Reading the interface of a minibinder against a fungal cyclin domain

The starting design is a 63-residue minibinder with an N-terminal loop and two helices. It lies across the cyclin N-terminal domain-containing protein of Plectosphaerella cucumerina. Every structure and effect described here is computed by prediction rather than measured.

Target: MLATQFNVEALHILLAQPVSTDMISHLAAAASGMVDGGPELALGLPRLPSFEEFISHLSAQPEITTPIIMSALVYLERLKRKMVPLKRPHSAGYRLFLAALVLSFKYNNDVQYTIRAWSEMSCMLTQNHAFWLDCDTIKTTERQVLRLLGWDLSISEEALLHELEPLLAPIRQQLLRRQAWRLV

Starting binder: PLTLAERYPNKGKSPAEMTPIERLADKQARRAPLIRRYKAGSERDSFDAGYRATLRDMGDDDE

Computed backbone of the complex, before any changes:
């Protein structure tokens, strides 16, 4: 099928792009799918960021590139499949996402941050937000996620293609249209 | 299914010669031994109590 012939090219194009709002939205959706989520859980907690705001905040770091966040998405989706059928409290979404990102950064990148640096980067103190994850929480959750993933952080091309399909499909459509134009 | 490291083995390419997926595969290959070392250190720590507490905290308790 013609669509599959562009999979690797589309993946190459996607991973070379800067972090986009669509990528952030897909990560936020993955985190939301693991928790009993929504604005109602946040009632009475007036300074919690949305998952999109939290993920966007962390992704502003220049070393957190598209390959890093897409690898984190693969880990988060893998973790989600292991944690069904019970959803966790809403607050777990921040911890689980950050743990997936920390593991992705640690094992798919040369640059490393300390746990203290991650804790400081997690801090969102604005007029609208008062949120922070301490070092012990980050360290404990990292260990928990590693154990649930069976100590396997390897990524296959198939996993990338599967998990990134919503982001890859528009790129493949552009490539197919370009090819079809040449054949006419 | 093949891992990225198995599918895209580094054969002496510089980073400038690599595609983004090849660079990711190279990083995975270089970091794989660290996962094994980290697991061994974790197994020397208190295992059963910590693992079960983790599963209960996350709502995934299958004891």
């Amino acid at each position: 099928m013609l669509a599959t012939q562009f999979n690797v090219e589309a993946l190459h194009i996607l991973l070379a792009q800067p972090v986009s709002t669509d990528m952030i939205s897909h990560l936020a959706a993955a985190a939301s799918g693991m928790v009993d989520g929504g604005p109602e859980l946040a009632l009475g907690l007036p300074r919690l960021p949305s998952f999109e705001e939290f993920i966007s905040h962390l992704s502003a770091q220049p070393e957190i590139t598209t390959p890093i966040i897409m690898s984190a998405l693969v880990y988060l989706e893998r973790l989600k499949r292991k944690m069904v059928p019970l959803k966790r409290p809403h607050s777990a979404g921040y911890r689980l996402f950050l743990a997936a990102l920390v593991l992705s950064f640690k094992y798919n990148n040369d640059v490393q941050y300390t746990i203290r640096a991650w804790s400081e980067m997690s801090c969102m103190l604005t007029q609208n937000h008062a949120f922070w994850l301490d070092c012990d929480t980050i360290k404990t959750t990292e260990r928990q996620v590693l154990r649930l993933l069976g100590w396997d952080l390897s990524i296959s091309e198939e996993a990338l293609l599967h998990e990134l399909e919503p982001l890859l499909a528009p790129i493949r459509q552009q490539l197919l249209r370009r090819q079809a134009w040449r054949l006419v | 299914p093949l891992t990225l490291a198995e599918r895209y083995p580094n054969k002496g390419k510089s980073p400038a010669e690599m595609t983004p997926i090849e660079r990711l595969a190279d990083k995975q290959a270089r970091r794989a031994p660290l996962i094994r070392r980290y697991k061994a250190g974790s197994e020397r720590d208190s295992f059963d109590a910590g693992y079960r507490a983790t599963l209960r905290d996350m709502g995934d308790d299958d004891e």

In the binder's opening loop, Leu4 forms a backbone hydrogen bond with target Ile155, while Arg7 and Tyr8 engage target Glu157. The first helix begins against target Leu11, Leu15 and Ala16. At its middle, binder Lys27, Gln28 and Arg31 meet the target stretch from Lys106 to Asp110. Farther along, binder Ile35, Tyr38 and Lys39 cover a hydrophobic patch around target Trp151. The second helix touches target Arg147 through Phe47.

The first candidate carries Ile35→Phe/Tyr38→Trp/Asp62→Pro, and its predicted association with the target improves. Phe35, in the first helix, keeps target Tyr107 and Leu153 and trades Trp151 for Lys106. Trp38 retains target Leu146 and Trp151 and extends to Leu103, Lys106 and Glu142. Position 62, in the tail, makes no lasting contact either way. Larger rings plausibly cover the patch better, although no single substitution can take the credit. This becomes the running best.

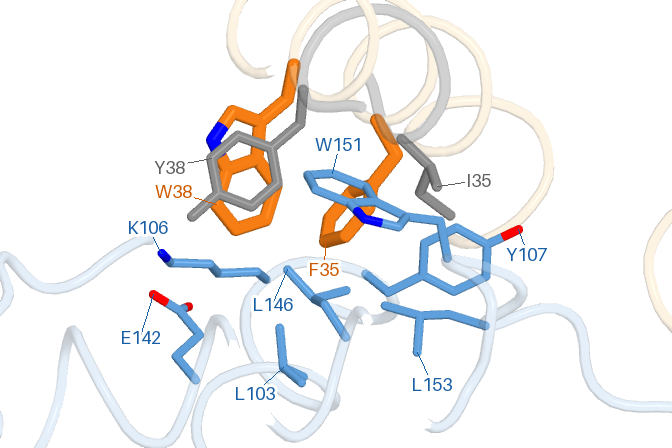
Tyr38→Trp and Ile35→Phe near target Tyr107, Leu146 and Trp151, with old side chains gray, new ones orange and target residues blue. Throughout, dashed lines are the polar contacts of just the one model drawn; the description keeps to bonds found in a majority of the models.

Introducing Trp38→Tyr leaves predicted affinity about the same. Tyrosine gives up target Leu103 and Leu146, but keeps Trp151, touches Arg143 and hydrogen-bonds to Lys106 and Glu142. Polar bonds apparently compensate for lost hydrophobic contact. The tie also suggests that Trp38 was not essential to the previous gain. The running best keeps tryptophan.

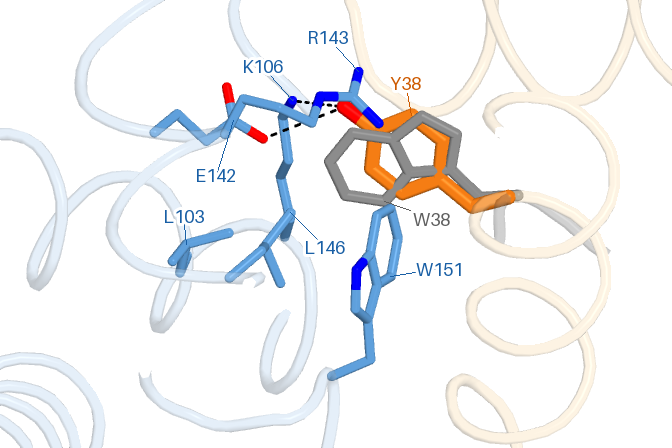
Trp38→Tyr beside target Lys106, Glu142 and Trp151.

If Gln28→Ile/Arg31→Glu/Lys39→Tyr is introduced, the prediction is severe impairment. No reliable placement emerges, so only the old contacts can guide us. Gln28 hydrogen-bonded to target Asn108, Arg31 to the backbone of target Lys106 and Asn109, and Lys39 leaned on target Trp151. Isoleucine cannot form side-chain hydrogen bonds, and glutamate would bring negative charge near target Asp110. Either could contribute, and the set is dropped.

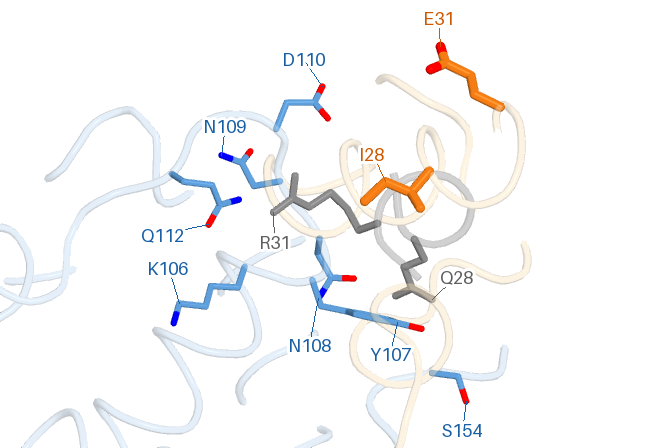
Gln28→Ile and Arg31→Glu laid onto the earlier pose, near target Tyr107, Asn108 and Asp110.

Next, binding is evaluated for Leu2→Tyr/Thr3→Met/Arg7→His, which is predicted to hurt it. In the opening loop, Leu2 only grazed the target, but Thr3 rested against target Ser154 and Arg7 formed salt bridges with target Glu157 and Glu158. None of the replacements holds a contact. The binder shifts, and Leu4 loses its backbone bond to target Ile155. Shorter and mostly uncharged, histidine is probably a poor partner for those glutamates. The running best stands.

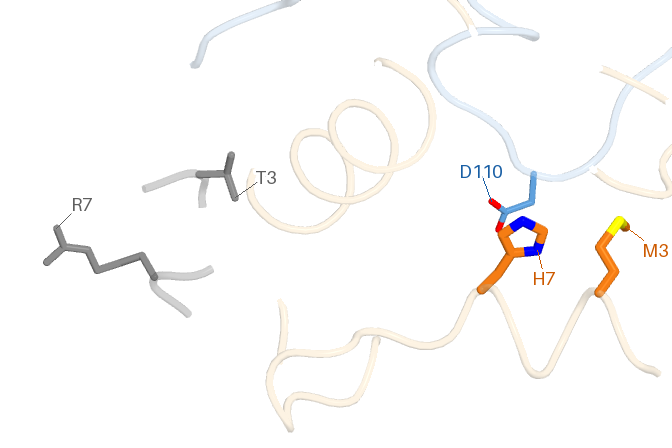
Thr3→Met and Arg7→His, with the old binder laid onto the new pose and target Asp110 drawn.

For Gln28→Arg alone, predicted affinity is badly compromised. The binder no longer settles convincingly on the target. Glutamine sat against target Tyr107 and Asn108, hydrogen-bonding to the latter. This central site likely suits a modest, neutral amide and has trouble accommodating a long, charged side chain. Gln28 stays.

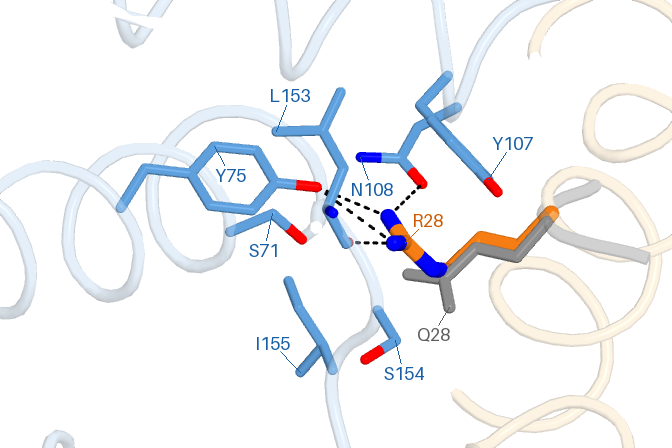
Gln28→Arg among target Tyr75, Tyr107, Asn108 and Ile155.

Consider Phe35→Trp, which worsens binding in the prediction. Tryptophan keeps target Tyr107 and Leu153 and exchanges Lys106 for Leu146. Elsewhere, binder Thr3, Thr19 and Arg31 lose contacts while Arg7, Tyr8 and Ile21 gain some. The local contacts do not explain the decline, though the bigger ring may disturb how the helix sits. Phenylalanine is retained.

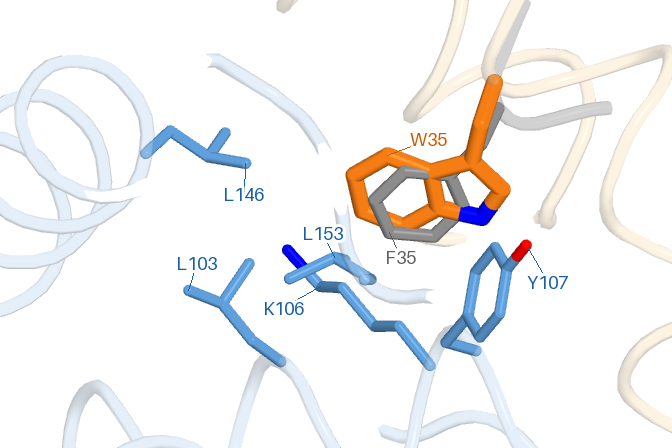
Phe35→Trp near target Tyr107, Leu146 and Leu153.

With Arg7→Asn/Ile21→Trp/Arg30→Lys, the modelled association deteriorates. Asn7 loses the salt bridges to target Glu157 and Glu158, and Lys30, in the first helix, loses the one to target Asp110. Ile21 lay against target Leu11 and His12, whereas Trp21 reaches Ser156, Glu157 and Leu160. The binder moves, again breaking Leu4's backbone bond. The tryptophan may be competing for the surface that the loop used. None of these substitutions is kept.

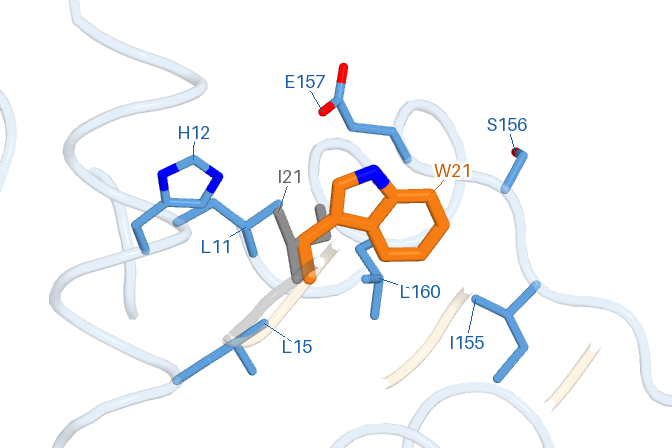
Ile21→Trp with target Leu11, His12, Glu157 and Leu160.

Introducing Lys27→Arg/Arg31→Val/Trp38→Thr lowers predicted affinity. Arg27 keeps the salt bridge to target Asp110 and bonds to the backbone of target Lys106 and Asn109, as Arg31 formerly did. Val31 touches only target Tyr107, and Thr38 only target Trp151. The pose shifts and Leu4's backbone bond disappears. Both smaller residues cover less surface and, being beta-branched, suit a helix poorly, which may outweigh anything Arg27 offers. The candidate is set aside.

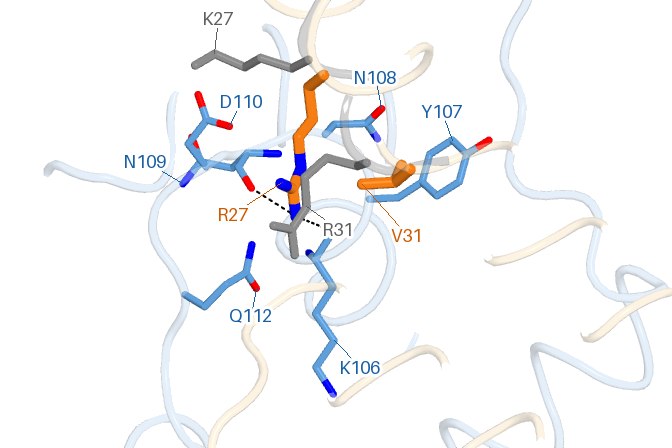
Lys27→Arg and Arg31→Val along target Lys106, Asn109 and Asp110.

If Tyr8→Glu/Gln28→Phe/Lys39→Arg is introduced, the computed verdict is a large loss of binding. There is no dependable complex to inspect. Tyr8 had hydrogen-bonded to target Glu157, which glutamate would tend to repel. Phe28 cannot reproduce the bond to target Asn108, while Arg39 is a conservative change beside target Trp151. The result fits a need for glutamine at 28 without isolating it. The running best is unchanged.

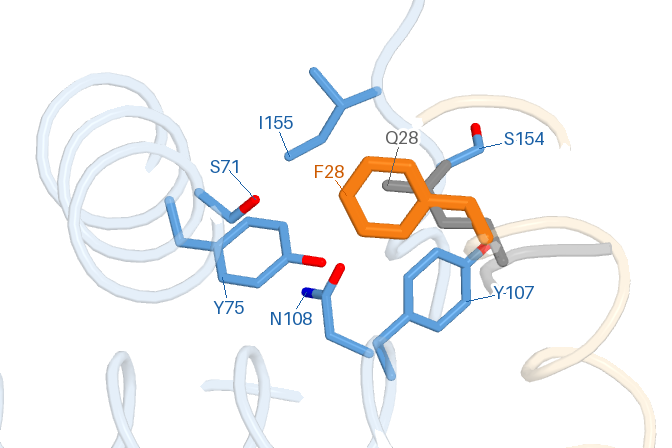
Gln28→Phe near target Tyr75, Tyr107 and Asn108.

Binding is then evaluated for Arg31→His/Asp45→Ser/Pro62→Asp, which is predicted to help. Arginine's bonds to the backbone of target Lys106 and Asn109 give way to histidine's bonds to target Asp110 and the Tyr107 backbone. Binder Gln28 also gains contact with target Ile155, and Phe35 with target Leu146. Positions 45 and 62 stay clear of the target before and after. A compact ring that can hydrogen-bond may fit this polar stretch well, but the other substitutions could act indirectly. All three enter the running best, restoring the original Asp62.

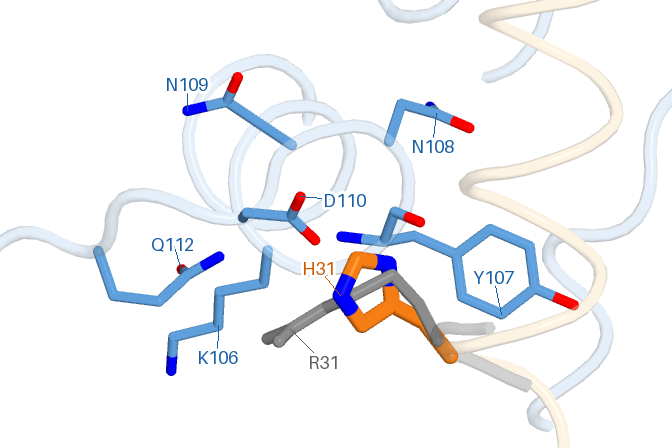
Arg31→His beside target Tyr107, Asn109 and Asp110.

For Thr19→Gln/Ile21→Trp/Trp38→Glu, predicted affinity falls sharply. The model finds no trustworthy arrangement. Thr19, just before the first helix, had touched target His12, and Ile21 target Leu11. Trp38 had covered target Leu103, Glu142, Leu146 and Trp151. Glutamate there would put a charge on a hydrophobic patch, next to another acid, although the blame cannot be divided. The set is discarded.

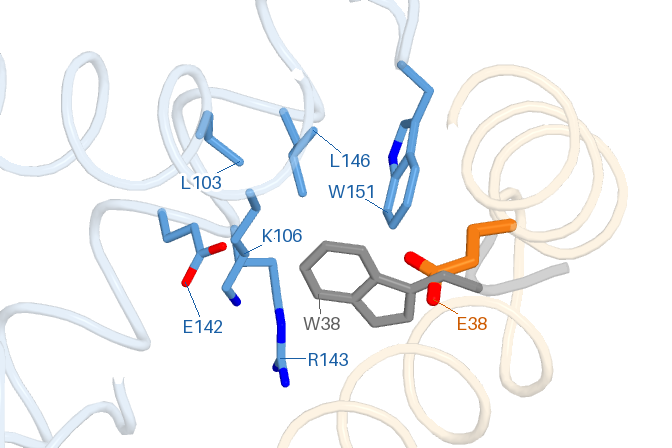
Trp38→Glu among target Leu103, Glu142, Leu146 and Trp151.

Consider Thr3→Tyr/Arg30→Ile/Lys39→Leu, which greatly weakens predicted binding. A credible pose is lacking here too. Thr3 had contacted target Ser154, Arg30 had paired with target Asp110, and Lys39 had rested on target Trp151. Isoleucine forfeits the salt bridge and tyrosine may crowd the loop, but the cause remains unresolved. The original residues stay.

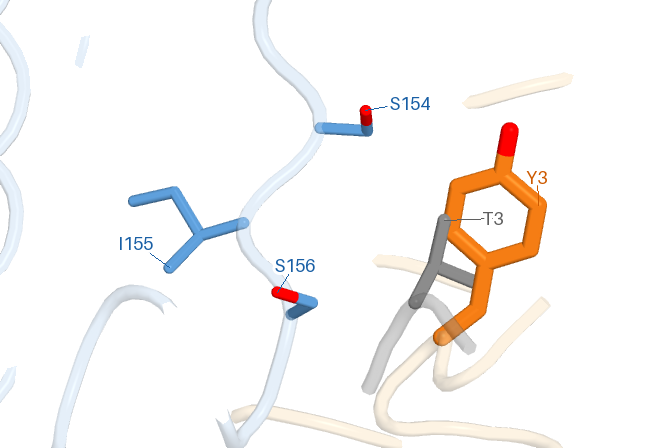
Thr3→Tyr next to target Ser154, Ile155 and Ser156.

With Ile21→Ala/Leu24→Phe/Trp38→Tyr, the predicted association deteriorates severely, and the binder's placement becomes uncertain. Tyr38 was tolerated earlier, so suspicion falls on the start of the first helix. Alanine would offer target Leu11 less than isoleucine did, and phenylalanine may be too bulky where Leu24 met target Asn108. Nothing is carried forward.

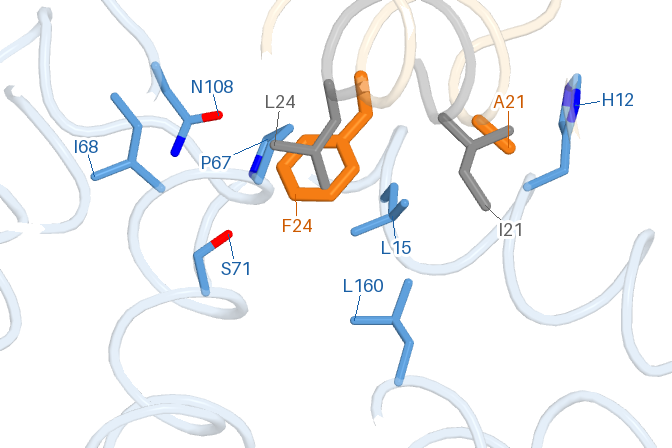
Leu24→Phe and Ile21→Ala near target Leu15, Pro67 and Asn108.

Introducing Lys39→Arg/Ala49→Asp/Gly50→Ala leaves predicted affinity essentially unchanged. Arginine lies against target Trp151 as lysine did, suggesting that either long, basic side chain serves. Positions 49 and 50, in the second helix, make no persistent target contact in either version. The running best remains as it is.

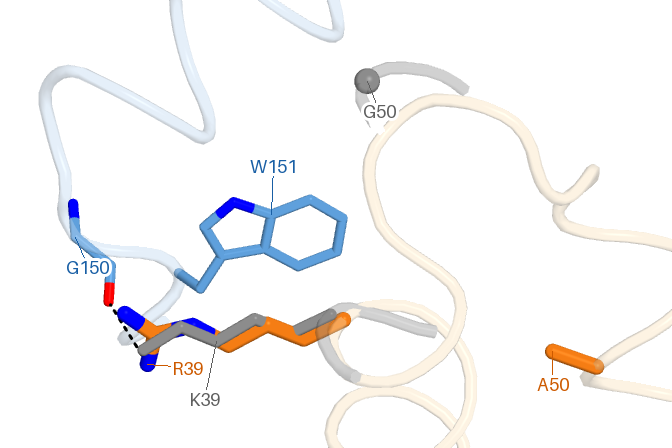
Lys39→Arg and Gly50→Ala with target Gly150 and Trp151.

If Thr54→Tyr is introduced, the predicted verdict is improvement. Threonine, in the second helix, had no stable contact with the target. Tyrosine lies against target Glu142, Leu146 and Trp151 and hydrogen-bonds to Lys106 and Glu142, the partners Tyr38 found earlier. Binder Ser42 gains a bond to target Trp151, and Phe47 gains contact with target Leu146 and Arg147, while His31 loses its bond to target Asp110. A ring with a polar tip seems well matched to a hydrophobic patch edged with charges. The substitution is kept.

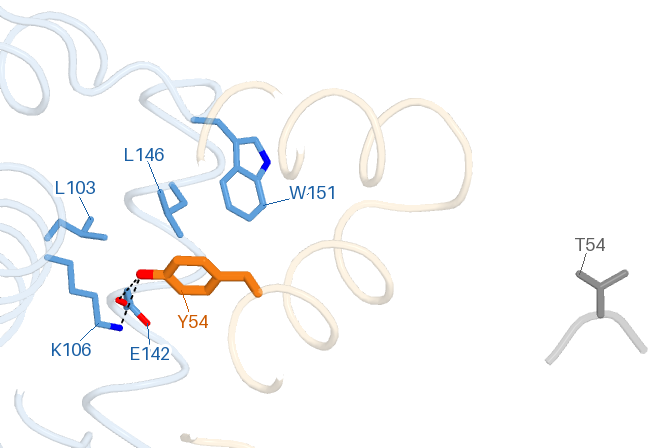
Thr54→Tyr near target Lys106, Glu142, Leu146 and Trp151, with the old binder laid onto the new pose.

That candidate is the best overall, with a confidently modelled interface and far better predicted binding than the start. It carries Arg31→His/Ile35→Phe/Tyr38→Trp/Asp45→Ser/Thr54→Tyr.

Final binder: PLTLAERYPNKGKSPAEMTPIERLADKQARHAPLFRRWKAGSERSSFDAGYRAYLRDMGDDDE

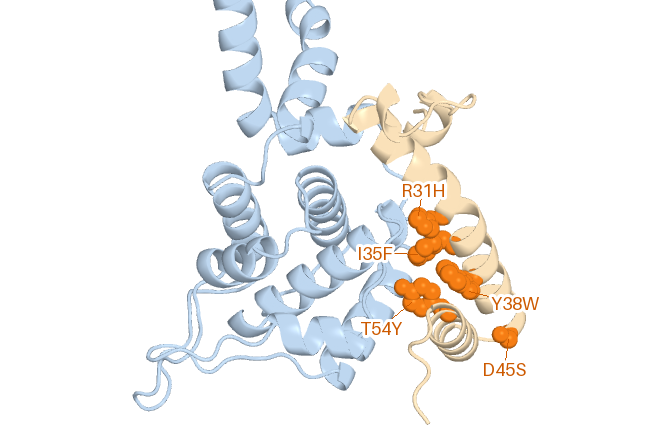
The whole final complex, with the target pale blue, the binder pale orange and side chains that differ from the start as orange spheres.

For this target, the predictions favor aromatic cover over the patch formed by its Tyr107, Leu146, Trp151 and Leu153. That means phenylalanine rather than tryptophan at binder position 35, tryptophan or tyrosine at 38, and tyrosine at 54, with lysine or arginine alongside at 39. In the final model Trp38 touches only target Trp151, and the second helix takes a larger share: binder Phe47 and Tyr51 lie against target Leu146, and Asp48 pairs with target Arg143 and Arg147.

At the polar center, the predictions favor binder Gln28 bonded to target Asn108, a hydrogen-bonding residue such as histidine at 31, and a positive charge at 27 facing target Asp110. They also favor preserving binder Leu4's backbone bond to target Ile155, Arg7 and Tyr8 against target Glu157, and medium-sized aliphatic side chains at 21 and 24. The clearest things to avoid are arginine at 28 and tryptophan at 35, each tested alone. Combined substitutions also caution against acids at 8, 31 or 38, a small residue at 38, bulky residues at 3, and giving up the arginines at 7 and 30.